# Fitting a nanobody to a topoisomerase surface

How do you grip a surface where greasy side chains lie right beside charged ones? A binder has to cover the former without stranding the latter away from water or a partner. That is the problem at this site, built from helices and a loop, on an ATP-hydrolyzing DNA topoisomerase from Cytophagales.

Here is the target, possibly a single domain of the enzyme: MDFEKLDVELSKIVQLRIKLSEITYADPNYDDIEEELHDLEDDLNEEFGDELEGKLEDIYATLVSDNDVLLPSAYLANKYVPMLPDARGVITYDVQGREGVPIESEQFDGQDVRIVLVPNPTRFVMVINGKSLKDLWRSR

And here is our starting nanobody: EVQLVESGGGLVQAGESLRLSCAASGSLKHIFMMGWYRQPPGKQREGVAAIFVNRRIAYAESVKGRFAISKANAKNTVYLQMNSLRPEDTAVYYCKVNDLGVNYWGQGTQVTVSS

Structures and outcomes alike come from a prediction model, with each verdict set by a computed score rather than an experiment. Numbering is sequential along each chain and follows no antibody scheme. Mutations are always in the binder, and each step is compared with the working design, the best one so far.

## 1. Val53→Asp/Asn54→Arg/Asn103→Tyr

We begin with Val53→Asp/Asn54→Arg/Asn103→Tyr, which scores far below the start. In the original CDR2, Val53 rests on the target's Lys19 and Asn54 on its Ile18 and Glu22, while Asn103 in CDR3 grazes target Gly89. The new charges look complementary on paper, yet the model finds no convincing placement, so we keep the starting design.

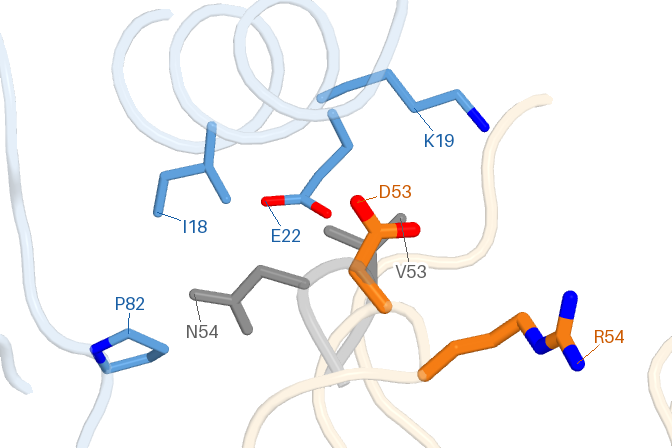
Asn54→Arg and Val53→Asp laid onto the earlier pose, with old side chains gray, new ones orange, and target Ile18, Lys19 and Glu22 blue. Here and below, any dashes link polar atoms that lie close in one sampled model; only those that persist from model to model count as bonds in the text.

## 2. Phe32→Trp/Tyr59→Asn/Gly101→Asn

With Phe32→Trp/Tyr59→Asn/Gly101→Asn, computed binding goes down sharply. Phe32, in CDR1, normally sits among the target's Gln15, Ile18, Pro82, Ile91 and Tyr93, where helix meets loop. Tyr59 in CDR2 brushes target Leu84, and the backbone of Gly101 in CDR3 hydrogen-bonds to Gln15. Tryptophan may be too bulky, but with three changes and no reliable pose, that remains a guess.

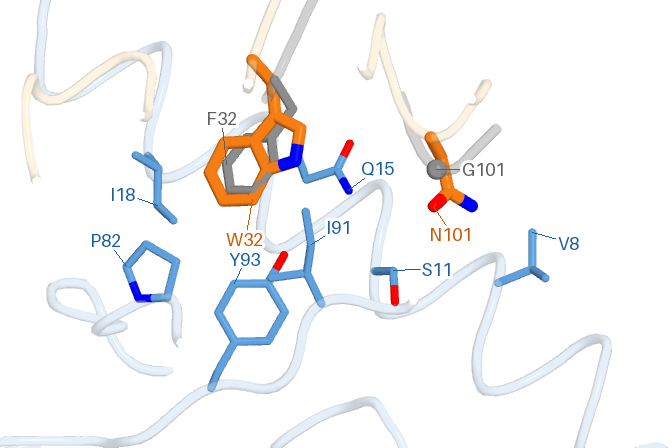
Phe32→Trp and Gly101→Asn near target Gln15, Ile18, Ile91 and Tyr93.

## 3. Phe32→Glu/Leu100→Gln

Phe32→Glu/Leu100→Gln is far inferior by the score. It offers a carboxylate to Phe32's largely nonpolar niche, and an amide where Leu100 of CDR3 lies against target Lys12 and Leu16. Both plausibly cost hydrophobic contact, although the prediction is too uncertain to show it.

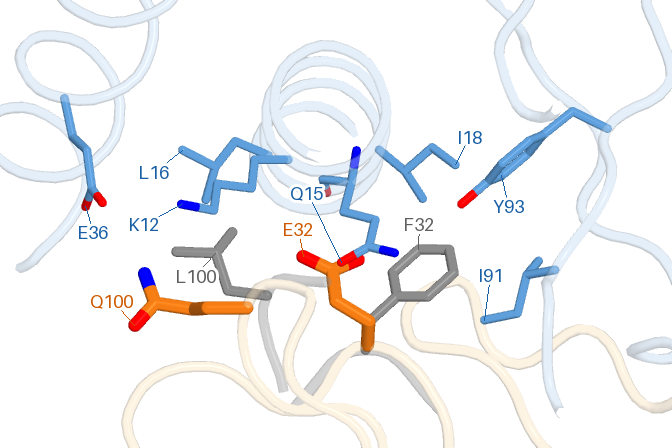
Phe32→Glu and Leu100→Gln overlaid on the earlier pose, near target Lys12, Leu16, Ile18 and Ile91.

## 4. Asn54→Tyr/Ala58→Trp/Leu100→Gln

Next, Asn54→Tyr/Ala58→Trp/Leu100→Gln scores far below the working design. Besides losing the leucine, we put large rings into CDR2 where small residues meet the target: Asn54 at Ile18 and Glu22, Ala58 at Leu84. Crowding is possible, but there is no trustworthy complex to inspect.

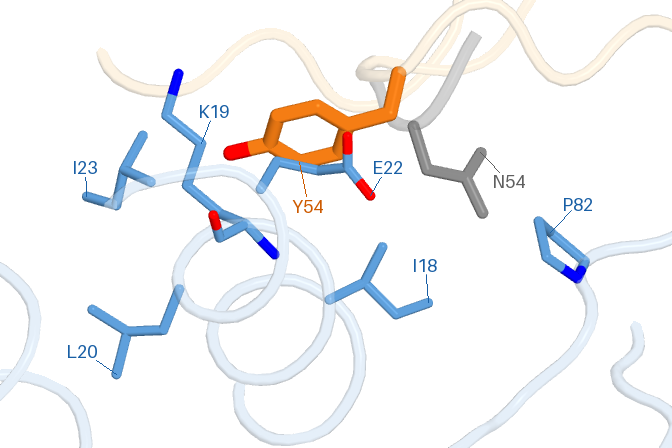
Asn54→Tyr placed on the earlier pose, beside target Ile18, Lys19 and Glu22.

## 5. Asn54→Tyr/Asn98→Leu

Asn54→Tyr/Asn98→Leu sends computed binding steeply down, leaving the placement unresolved. In CDR3, Asn98 hydrogen-bonds to target Gln15 and touches Ile91, and a leucine side chain cannot make that bond. The tyrosine is shared with the previous step, though, so either mutation could be responsible.

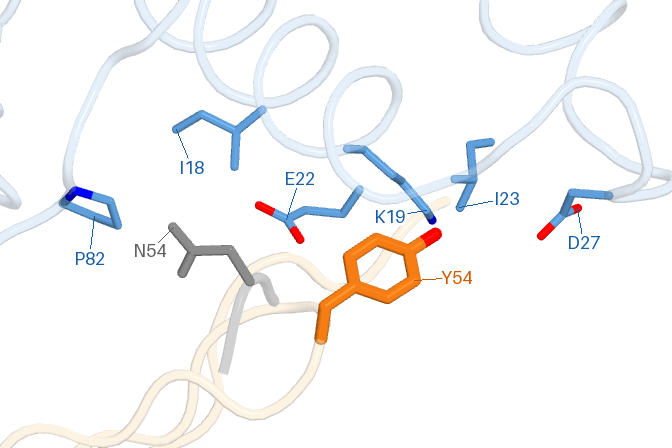
Asn54→Tyr with target Ile18, Glu22 and Pro82.

## 6. Phe32→Ile/Tyr59→Asn

The pair Phe32→Ile/Tyr59→Asn is much inferior by the score, and again yields no dependable pose. Isoleucine keeps position 32 hydrophobic, so perhaps its niche needs a flat ring. To argue that, we need to know whether Tyr59's light touch on target Leu84 matters.

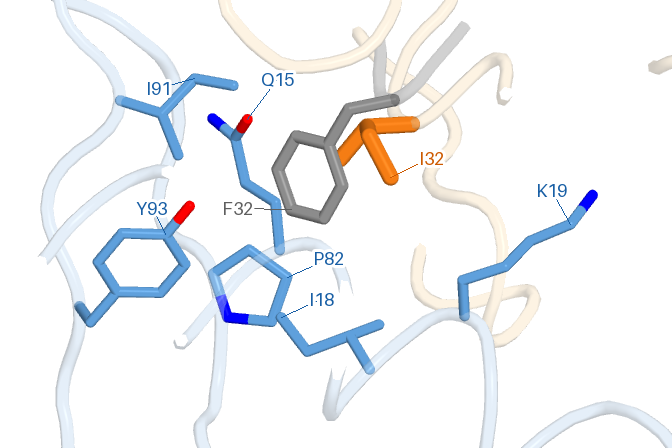
Phe32→Ile among target Gln15, Ile18, Pro82, Ile91 and Tyr93.

## 7. Tyr59→Gly

Tyr59→Gly alone scores about level with the working design and is not kept. Glycine, like tyrosine, only skims target Leu84. This ring appears dispensable, which shifts suspicion in the previous step toward the loss of Phe32.

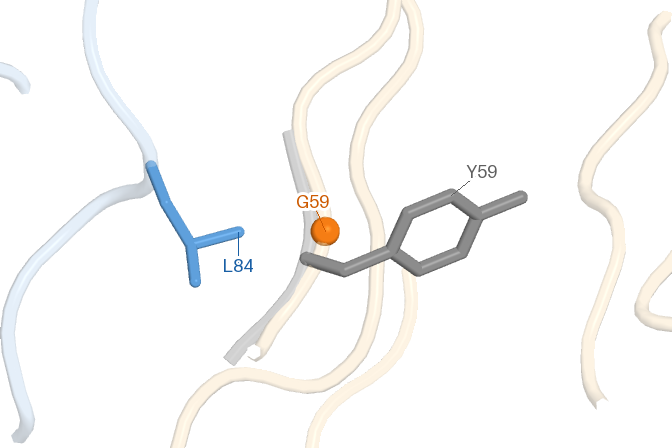
Tyr59→Gly beside target Leu84.

## 8. Phe52→Asp/Arg56→Ser/Ala58→Ser

Under Phe52→Asp/Arg56→Ser/Ala58→Ser, computed binding goes far down. These CDR2 residues hold the target's loop: Phe52 covers Pro82, Met83 and Ile91, Arg56 lies along Val81 and Pro82 and hydrogen-bonds to the proline's backbone, and Ala58 meets Leu84. Short polar replacements presumably strip away much of that packing, and no credible complex emerges.

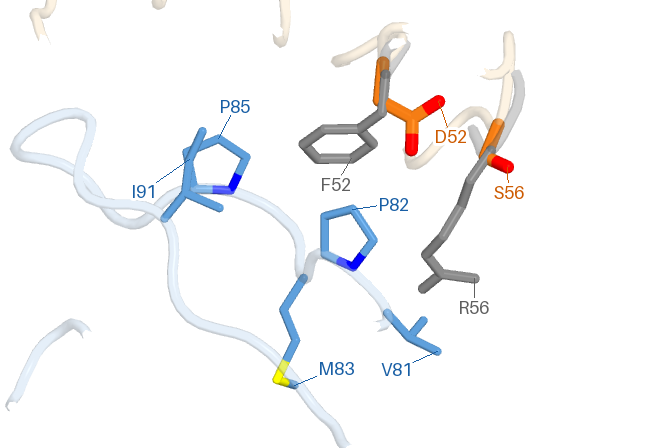
Phe52→Asp and Arg56→Ser by target Val81, Pro82, Met83 and Ile91.

## 9. His30→Tyr/Asn54→Glu

His30→Tyr/Asn54→Glu leaves the score essentially unchanged, so we stay with the start. In CDR1, Tyr30 keeps histidine's packing against target Leu16 and Ile33 but loses its hydrogen bond to Glu36. Glu54 retains target Ile18 and Glu22 and adds Pro82. Notice that an acid is tolerated beside another acid, suggesting that charge is not the main constraint at position 54.

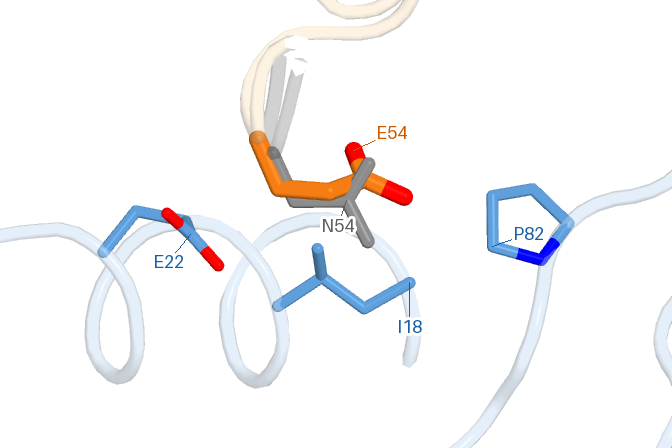
Asn54→Glu next to target Ile18, Glu22 and Pro82.

## 10. Gly101→Met

Gly101→Met scores above the start and becomes the working design. The backbone hydrogen bond to target Gln15 survives, and the new side chain lies along the helix at Ser11, Lys12 and Gln15. Flexible, nonpolar methionine suits the carbon-rich parts of such polar residues. That packing apparently outweighs losses elsewhere: binder Lys29 gives up its salt bridge to target Glu36, His30 leaves target Leu16, and Phe32 leaves target Pro82.

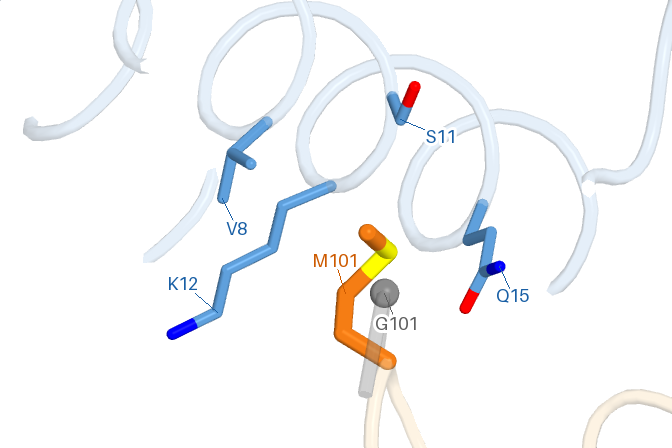
Gly101→Met alongside target Val8, Ser11, Lys12 and Gln15.

## 11. Val53→Ile

With Val53→Ile, computed binding holds about steady. In the working design, Val53 now only grazes target Ile18, Lys19 and Glu22. The longer isoleucine settles against Lys19, but this brings no clear benefit, and valine stays.

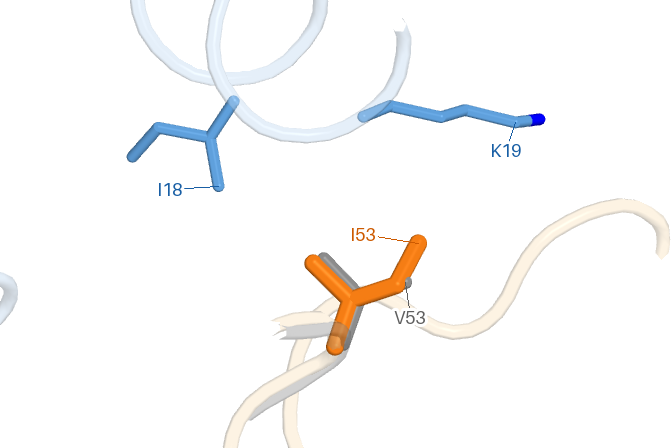
Val53→Ile near target Ile18 and Lys19.

## 12. His30→Arg/Val53→Ile/Arg56→His

His30→Arg/Val53→Ile/Arg56→His is superior by the score, and we carry all three forward. Where His30 merely brushes target Lys19, Arg30 packs against Leu16 and forms a salt bridge with Glu36. Ile53 again meets target Lys19, and His56 preserves arginine's contacts with target Val81 and Pro82.

Elsewhere, the binder's framework Tyr37 trades target Pro85 and Gly89 for Ala87 and a hydrogen bond to the Asp86 backbone, while Met101 loses its backbone bond to target Gln15. The salt bridge is an attractive explanation, but Arg30 is not tested alone.

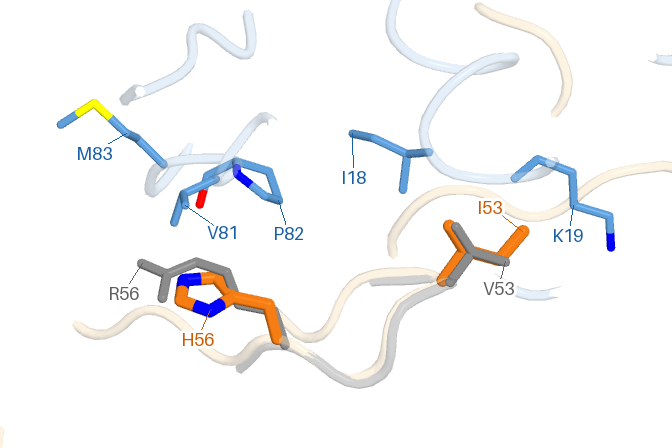
Arg56→His and Val53→Ile with target Lys19, Val81 and Pro82.

## 13. Asn54→Tyr

Asn54→Tyr, now by itself, scores far below the working design. The tyrosine keeps target Glu22 but loses Ile18. Binder His56 slips off target Val81, and Tyr37 returns to its earlier partners. The ring seems to fit poorly enough to shift the interface, which may also help explain steps 4 and 5.

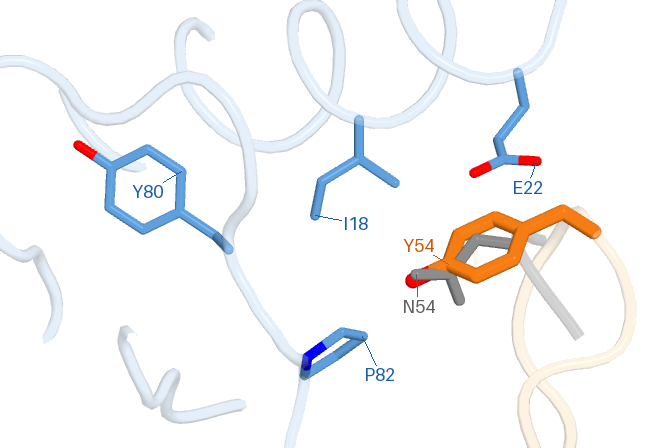
Asn54→Tyr amid target Ile18, Glu22, Tyr80 and Pro82.

## 14. Phe32→Gln/Asn98→Gln

Phe32→Gln/Asn98→Gln takes computed binding a long way down, with no reliable placement. In the working design Asn98 hardly reaches target Gln15, whereas Phe32 still engages the target's Gln15, Ile18, Ile91 and Tyr93. Exchanging that ring for a polar amide is therefore the likelier cause.

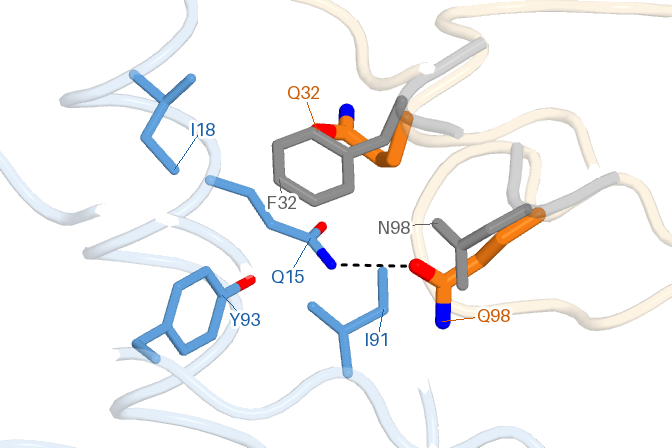
Phe32→Gln and Asn98→Gln by target Gln15, Ile18, Ile91 and Tyr93.

## 15. Tyr59→Gly/Asn98→Leu

Tyr59→Gly/Asn98→Leu scores above the working design and replaces it. Position 59 still skims target Leu84, and Leu98 adds only a faint touch on target Ile91 to the one on Gln15. Nearby, the binder's Leu100 gains a backbone hydrogen bond to Gln15 as Met101 stops packing against it. These contacts do not clearly explain the gain. Leucine is evidently acceptable at 98 in this background, which points further toward Tyr54 as the problem in step 5.

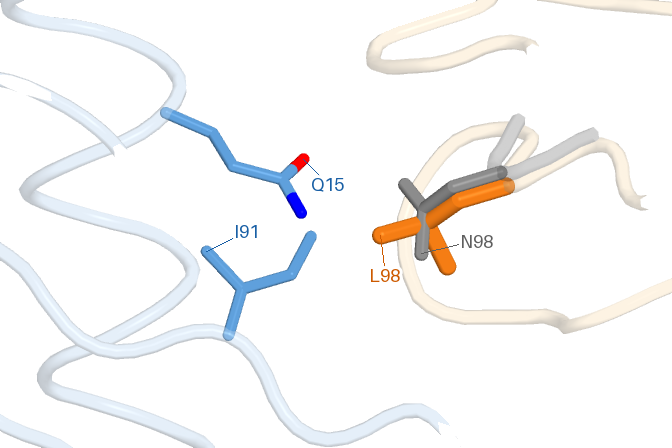
Asn98→Leu near target Gln15 and Ile91.

## 16. Phe52→Ile/Met101→Tyr

Phe52→Ile/Met101→Tyr proves far inferior by the score and is dropped. Ile52 retains target Pro82 and Ile91. Tyr101 keeps target Lys12, reaches Gln15 and hydrogen-bonds to Glu36, but abandons Val8 and Ser11. Binder Ile53 gains packing on the helix, while Phe32 loses target Tyr93 and Tyr37 swaps target Asp86 and Ala87 for Pro85. Either mutation could drive this rearrangement, and the new hydrogen bond apparently cannot pay for it.

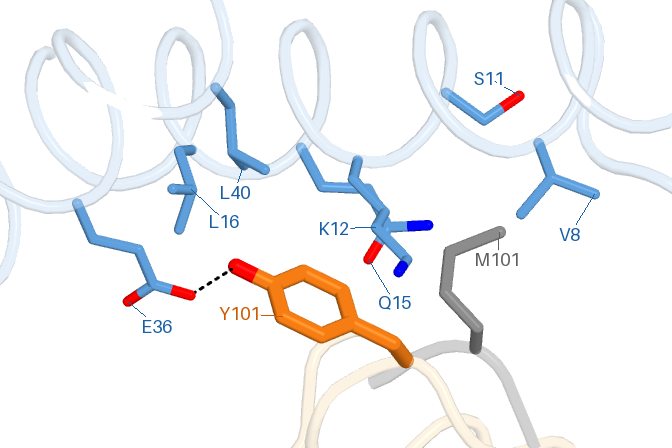
Met101→Tyr with target Val8, Ser11, Lys12, Gln15 and Glu36.

## What this target wants

The best design comes from step 15 and scores far above the start. It carries His30→Arg/Val53→Ile/Arg56→His/Tyr59→Gly/Asn98→Leu/Gly101→Met.

Here is its sequence: EVQLVESGGGLVQAGESLRLSCAASGSLKRIFMMGWYRQPPGKQREGVAAIFINRHIAGAESVKGRFAISKANAKNTVYLQMNSLRPEDTAVYYCKVLDLMVNYWGQGTQVTVSS

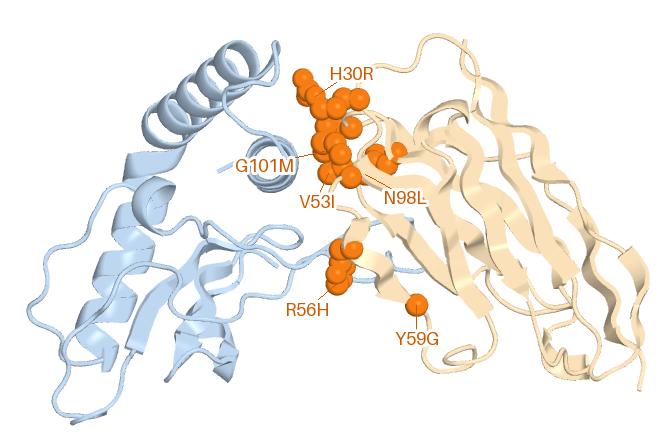
The final complex, with the target pale blue, the binder pale orange and the mutated side chains as orange spheres.

The predictions favor an aromatic center, with binder Phe32 between the target's helix and loop and Phe52 over its Pro82 and Ile91. Every variant replacing either scores far lower, though always alongside other mutations. Along the helices, they favor a flexible nonpolar methionine at 101 against target Val8, Ser11 and Lys12, the only gain traced to a single mutation. Arg30, pairing with target Glu36, is supported only as part of a group, as are Ile53, His56, Gly59 and Leu98.

On the target's loop, the modelled interface uses side chains that hydrogen-bond to backbone: binder Tyr37 to Asp86, His56 to Pro82 and Lys96 to Gly89. Position 54 accepts asparagine and apparently glutamate, while 59 needs no side chain. The predictions argue most directly against tyrosine at 54 and, less certainly, against tyrosine at 101, glutamine at 100 and short polar residues across the CDR2 face that covers the loop.